# Reshaping a nanobody against an SprA-related protein

A glycine lies in a strand at the centre of this site on a bacterial SprA-related family protein. Having no side chain, it offers a binder only its backbone. Around it are a valine, a glutamate and threonines, with helices and a short loop nearby.

Target sequence: MKIVLNAIGGNSYTVTSAPLDNKKTENIITDPKIQQEISKLQATDSKVRAHEMAHQAAGGGFAGAPSYTTVKGPDGKEYAVGGEVPIKIVKGKTPDETIKNMRQIKAAALAPADPSPQDLKVAQTADLIASKAEQEKNQQNSNDTQTTHKIDFYA

Starting nanobody: QVKLEESGGGSVQTGGSLRLTCAASGRTSSIKAMGWFRQAPGKEREFVSGILWKDGITGYADSVKGRFTISRDNAKNTVDLQMNSLKPEDTAIYYCAASSSYSIGKSEERYEYWGQGTQVTVSS

Predicted starting complex, target first:
Amino acid sequence: MKIVLNAIGGNSYTVTSAPLDNKKTENIITDPKIQQEISKLQATDSKVRAHEMAHQAAGGGFAGAPSYTTVKGPDGKEYAVGGEVPIKIVKGKTPDETIKNMRQIKAAALAPADPSPQDLKVAQTADLIASKAEQEKNQQNSNDTQTTHKIDFYA
Amino acid sequence: QVKLEESGGGSVQTGGSLRLTCAASGRTSSIKAMGWFRQAPGKEREFVSGILWKDGITGYADSVKGRFTISRDNAKNTVDLQMNSLKPEDTAIYYCAASSSYSIGKSEERYEYWGQGTQVTVSS
């Protein structure tokens, strides 16, 4: 509905009906129920992205790129509702390198505030591999000591 | 400690519908996300749909968007997958999965609890 008013003295102004079309779109976005849905998606998106970014930031060369499961919200925007970062478990050429790699892999897996069950399994696997490498290092040192520097050990 | 049981599988013709149900029992308070995976003969298990338990937020694989709907019933501790407009490509064993992580993961490694699977067969 348009209302045109002509004021005395030559002033005039027009009220247009175009706001109904614009307000219909804006009212959908400003509906409290729709805004509540958008707020949930925004909170989930932030949590999911922060979780995966923590893995990537701590992982160095052992962490790959994040991938996300997304949904389109009522505002037409995409929101992450799940995600993952691949973490490679890579031994080194020496027991010392393996221990160093496993410490970084464990740190990457546990970097998020809320590690997933898979993240905990990666950390546990890194611990096992590091423990085995430590055992191998100790056996090698014991053999070297017995053959070359036994006196130094008991001096 | 969490048990998942699927039901509702069967055979239908192309264009038909099926409804799968997954019932969770045991220590279900630890569940933060549930979902459905499927495995066609000779293929790896793939993500179909997931739901975040607390907020009811859902996610879908591109191949099933618009045709499949995941829903939950908090009182019954069940998750349903309504499958409409079924295609021969949807033929697979469908598995229910659950995770204690608040994330809809696309990889099966993200889920620690699994059902036995239910066969869905879609004929031409």

Numbering runs sequentially along each chain, with no antibody scheme. All structures and binding changes here are computed predictions, not experimental observations.

That glycine is the target's G83, and its backbone takes hydrogen bonds from S103 and R110 in the binder's CDR3 loop. The binder's I104 bonds through its backbone to target T69 and V81, while I57 in CDR2 rests against target K40, L41, T44 and V81. Each round makes replacements in the current lead, the best binder so far, and is judged against it.

## Round 1: T58P

Would you expect T58P to help this binder engage the target?

Prediction: Yes, it should help.

In CDR2, T58 only grazes target V71. Proline brushes I8, V71 and V81, and the binder's L52 now packs against V81. The rigid ring may settle the loop against these nonpolar residues. This variant becomes the current lead.

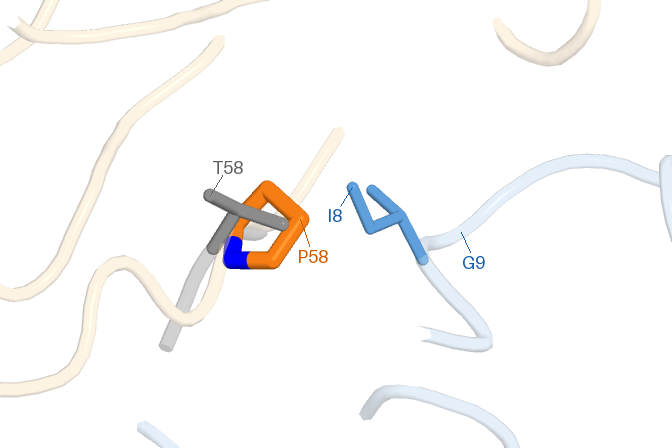
T58P near target I8 and G9, with the old side chain gray, the new one orange and target residues blue. Dashes in these pictures mark polar contacts in a single prediction; only those that persist from model to model count as bonds in the text.

## Round 2: G105N

How would you describe the impact of G105N on binding?

Prediction: Negligible, most likely.

In CDR3, G105 skims target E84, and asparagine adds faint contact with T69 and G83. The binder's I104 stops packing on T69, and K106 and S107 lose backbone hydrogen bonds to E84, apparently at little net cost. The current lead stays.

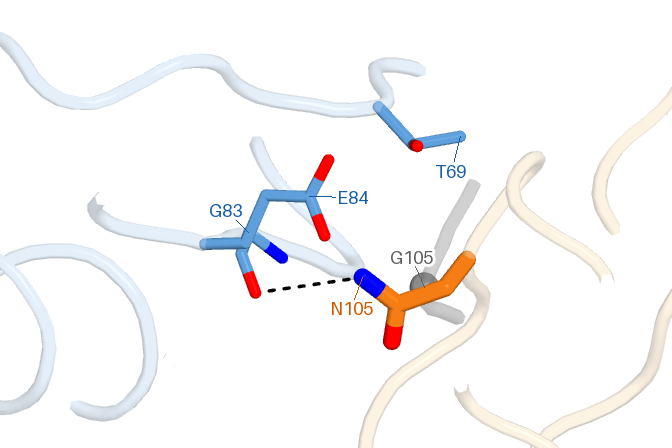
G105N beside target T69, G83 and E84.

## Round 3: E112F

What binding outcome is expected for E112F relative to the current lead?

Prediction: Binding is likely impaired.

Both side chains lie against target P117, and the binder's S101 gains packing on S116. The contacts that disappear are those lost harmlessly in round 2, so they do not explain the decline. Glutamate's charge may matter here. The replacement is dropped.

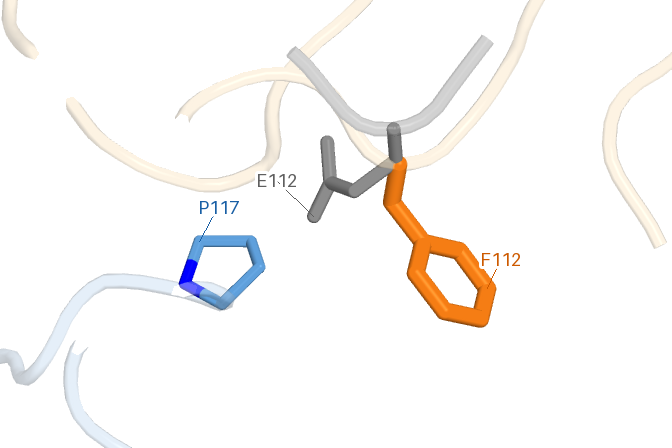
E112F next to target P117.

## Round 4: S103I

Should S103I be kept for affinity maturation?

Prediction: No; it seems to undermine binding severely.

The binder's S103 hydrogen-bonds to the backbone of target G83. With isoleucine, no reliable bound arrangement emerges. It lacks the hydroxyl and is bulkier, either of which could spoil a close approach to the strand.

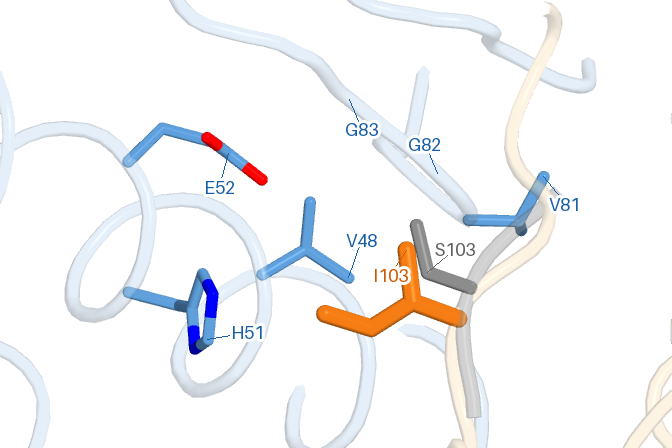
S103I among target V48, H51, E52 and V81 to G83.

## Round 5: S103Y

Is binding lost with S103Y?

Prediction: Yes, it declines sharply.

Again the complex cannot be modelled with confidence. Tyrosine has a hydroxyl, but carries it far beyond the point where serine meets target G83. The position appears to need a small side chain, and S103 stays.

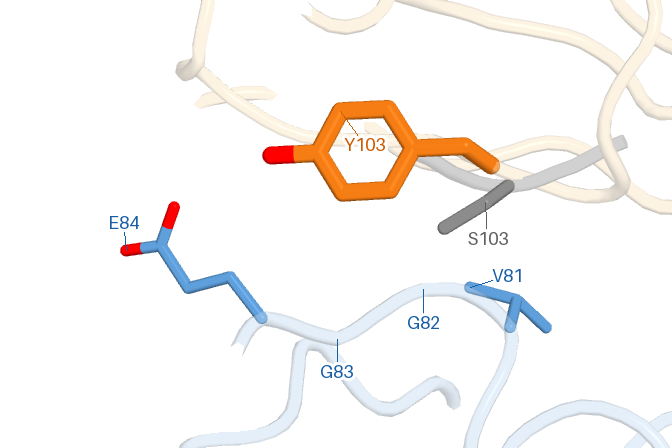
S103Y beside target V81, G82, G83 and E84.

## Round 6: L52F + G105L

How does L52F + G105L change binding?

Prediction: It erodes binding badly.

In the current lead, L52 packs against target V81 and G105 skims E84. Enlarging both leaves no trustworthy placement for the binder. Crowding is plausible, but neither replacement can be blamed alone. Both are discarded.

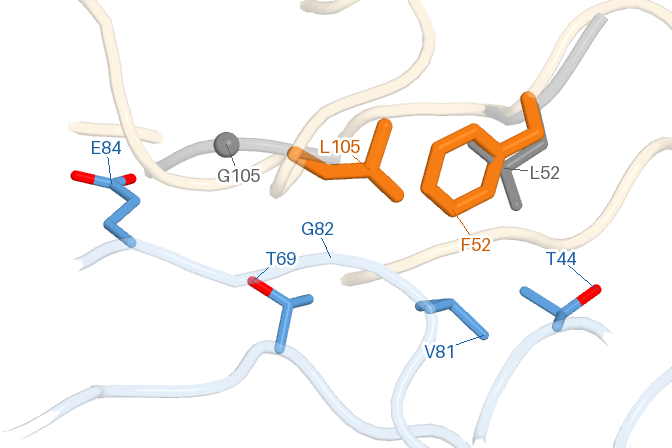
L52F + G105L laid onto the earlier design's pose, near target T44, T69, V81, G82 and E84.

## Round 7: S100D + G105F

Would you expect S100D + G105F to help the binder engage?

Prediction: No, it should hinder engagement.

Aspartate, like serine, only grazes target P117, and F105 makes just light contact with G83 and E84. The binder's K106 and S107 lose their backbone bonds to E84, and E109 leaves target Q118. The new charge or the new bulk could be responsible, and neither is kept.

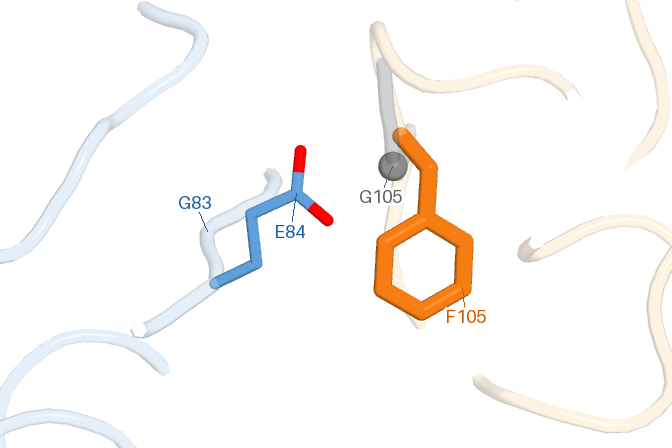
G105F beside target G83 and E84.

## Round 8: I104Y

What impact does I104Y have on binding?

Prediction: Strongly negative, most likely.

The binder's I104 packs against target T69 and V81 and hydrogen-bonds to both through its backbone. Tyrosine yields no credible complex. Its long ring may not fit while the backbone stays within bonding distance, so I104 remains.

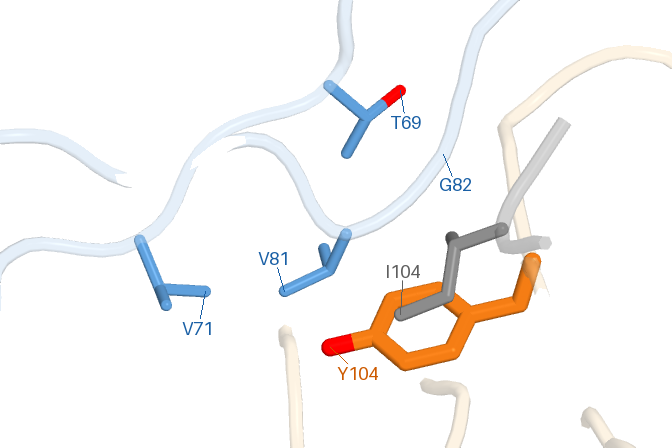
I104Y among target T69, V71, V81 and G82.

## Round 9: I57T + R110Y

How is I57T + R110Y expected to compare with the current lead?

Prediction: Binding is likely much impaired.

The smaller, more polar T57 keeps isoleucine's contact with target V81 but loses L41. Y110 still lies against E84, without arginine's positive charge or its bond to the G83 backbone. Either change could be costly, and the pair is rejected.

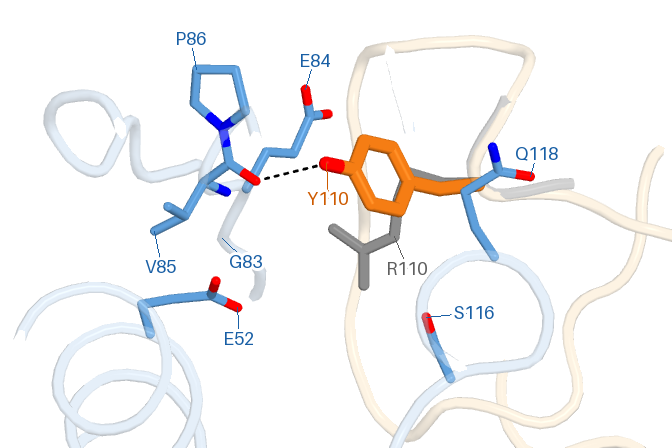
R110Y with nearby target residues including E52, G83, E84, S116 and Q118.

## Round 10: D55E

Should D55E be kept for affinity maturation?

Prediction: It is optional; binding seems unaffected.

In CDR2, D55 makes only faint contact with target K40. The longer glutamate packs against it, and a backbone hydrogen bond forms. The binder's Y102 gains packing and a hydrogen bond with target T44, while E109 leaves Q118. The added contacts bring no clear benefit, and the current lead keeps D55.

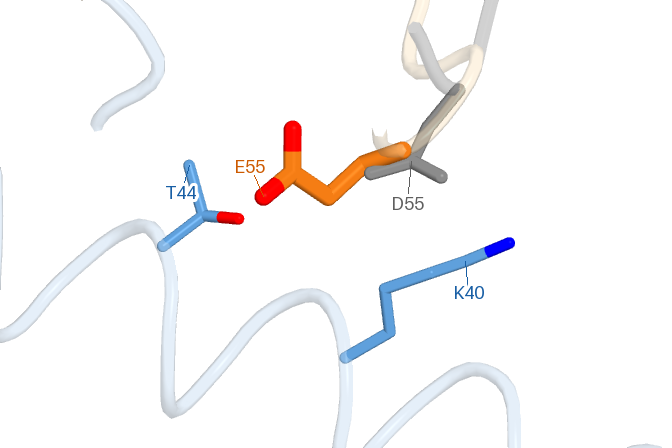
D55E near target K40 and T44.

## Round 11: P58M

Is binding lost with P58M?

Prediction: Yes, it declines.

Methionine brushes only target V71, giving up proline's light contacts with I8 and V81. The binder's L52 comes off V81, and E109 off Q118. Since proline outperforms both threonine and methionine, its shape probably matters more than nonpolar character alone. P58 stays.

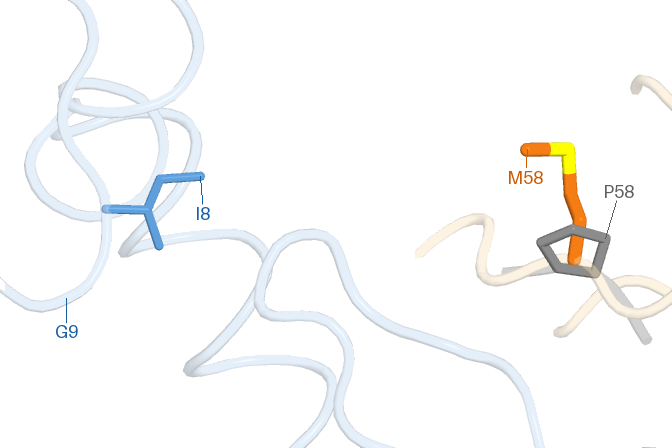
P58M near target I8 and G9.

## Round 12: S107R + R110K

Briefly, how does S107R + R110K change binding?

Prediction: It boosts binding.

R107 trades serine's hydrogen bonds to target E84 for packing against it. K110 gives up arginine's bond to G83 and its packing on E84, only skimming those residues and S116. The binder's Y102 packs against and hydrogen-bonds to target T44, while E109 leaves Q118.

Extra positive charge near the acidic E84 may be the advantage, though neither replacement is tested alone. Both enter the current lead.

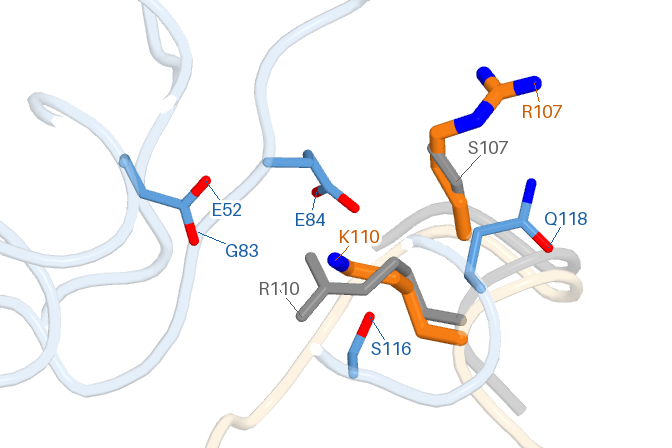
S107R + R110K near target E52, G83, E84, S116 and Q118.

## Round 13: G105P

Would you expect G105P to help the binder engage?

Prediction: No, it should greatly hinder engagement.

Proline grazes target E84 just as glycine does, but the binder's S103 loses its bond to G83 and Y102 leaves T44. New contacts, from I57 to K40 and from the R107 backbone to E84, do not compensate. Asparagine is tolerated here, so proline's backbone restriction probably distorts the loop. G105 stays.

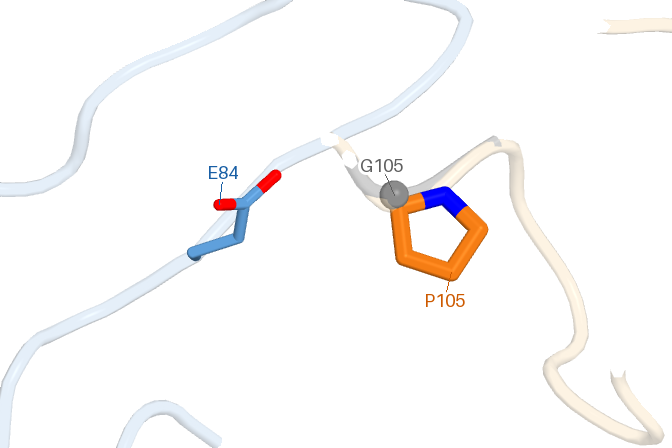
G105P beside target E84.

## Round 14: E112D

How would you describe the effect of E112D on binding?

Prediction: Negative, most likely.

Aspartate keeps the charge but is one carbon shorter, and packing against target P117 fades to a light touch. Together with E112F, this suggests that the position needs both reach and polar or acidic character. E112 is retained.

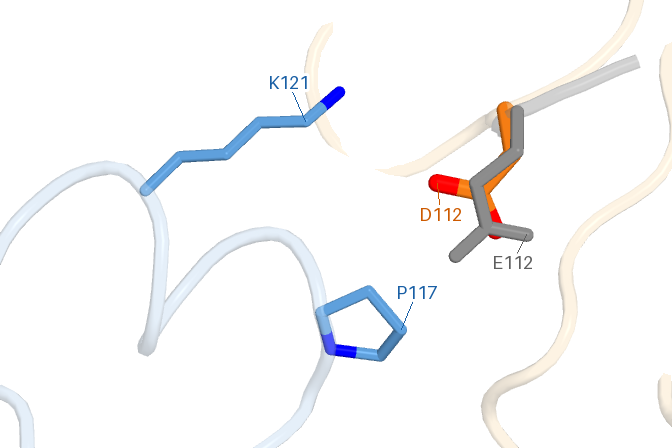
E112D near target P117 and K121.

## Round 15: K110V

What binding outcome is expected for K110V against the current lead?

Prediction: Binding is likely impaired.

Lysine lightly touches target G83, E84 and S116, whereas valine makes no lasting contact. A long, positive side chain seems useful near E84 even when it sits loosely. K110 stays.

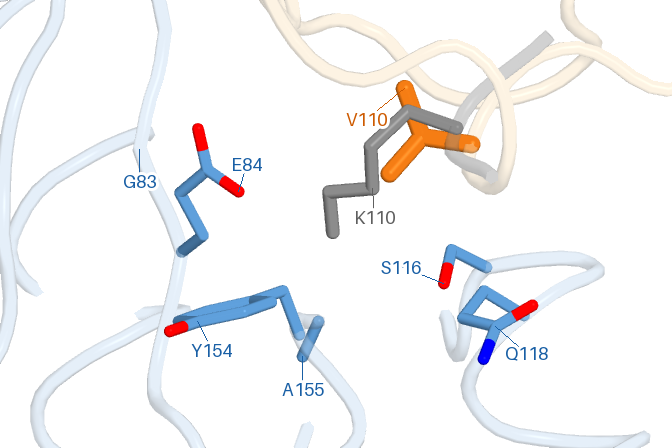
K110V with surrounding target residues including G83, E84, S116 and Q118.

## Round 16: S101F

Should S101F be kept for affinity maturation?

Prediction: Yes; it seems to boost binding.

Serine only skims target S116 and P117. Phenylalanine packs against both and reaches H51 and D114, although the binder's Y102 loses its packing on K47. The ring probably fills open space between the H51 helix and the target's loop. This variant becomes the current lead.

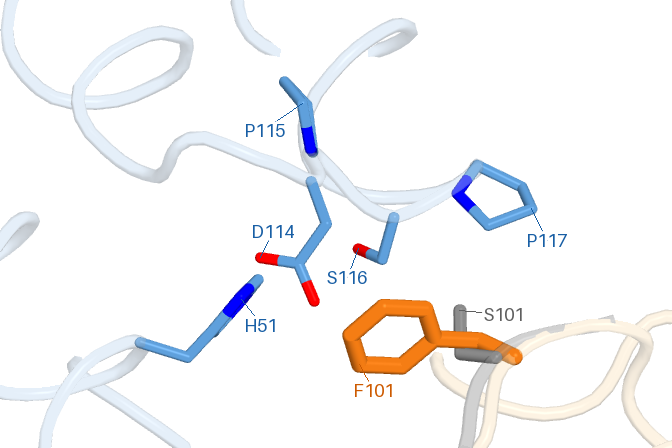
S101F among target H51, D114, P115, S116 and P117.

## Round 17: S100T

Is binding lost with S100T?

Prediction: No, it is preserved.

Serine and threonine both just brush target P117, so the extra methyl group appears to find little to do. The current lead keeps S100.

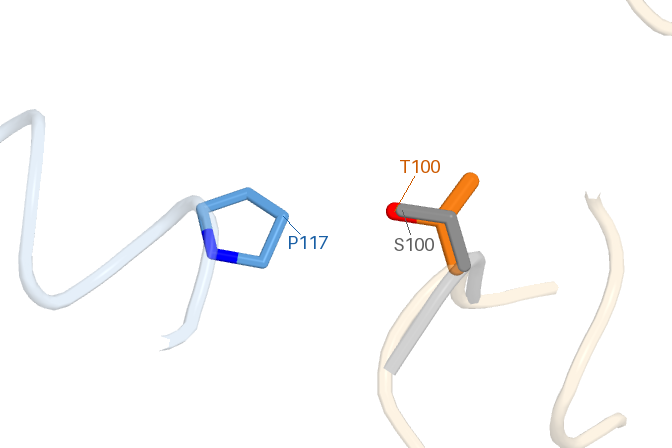
S100T next to target P117.

## Round 18: L52P + R107Y

In short, how does L52P + R107Y change binding?

Prediction: It erodes binding severely.

P52 loses leucine's light contacts with target T44 and V81. Y107 still packs on E84 but carries no charge. The binder's I57 shifts from V81 to E37 and V71, Y102 regains K47, and I104 loses both its packing and its backbone bond with T69. A reshaped CDR2 or the missing charge could underlie this, and neither replacement is kept.

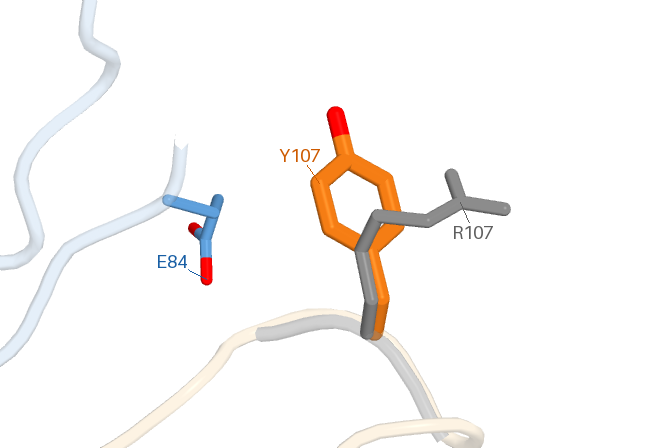
R107Y beside target E84.

## The final design

The best design comes from round 16 and carries T58P + S101F + S107R + R110K. It is predicted to bind far better than the starting nanobody, with a confidently modelled interface.

Final sequence: QVKLEESGGGSVQTGGSLRLTCAASGRTSSIKAMGWFRQAPGKEREFVSGILWKDGIPGYADSVKGRFTISRDNAKNTVDLQMNSLKPEDTAIYYCAASSFYSIGKREEKYEYWGQGTQVTVSS

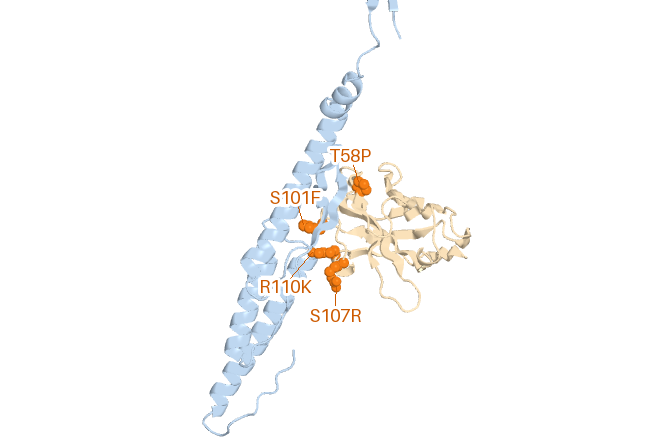
The whole final complex, with the target pale blue, the binder pale orange and the side chains that differ from the start as orange spheres.

## What this target wants from a binder

The predictions favor a CDR3 that fits closely along the target's strands, with a small serine at 103 bonding to the G83 backbone and isoleucine at 104 against T69 and V81. Beside them, they favor an aromatic ring at 101, between target H51 and residues D114, S116 and P117. The binder's Y102 meets T44 in the model, though it is never varied.

Around target E84, the models favor long, positive side chains, with R107 and K110 succeeding as a pair alongside K106. Glutamate is the preferred residue of those tried at 112, against P117. In CDR2, proline is favored at 58, and the best design retains L52 and the nonpolar contact of I57 with L41 and V81.

The predictions argue against bulk at 103, tyrosine at 104, proline at 105, and shortening 110 to valine or 112 to aspartate. Large hydrophobic residues at 105 are also suspect, though they appear only alongside other replacements. Conservative changes at 55 and 100 are expected to matter little.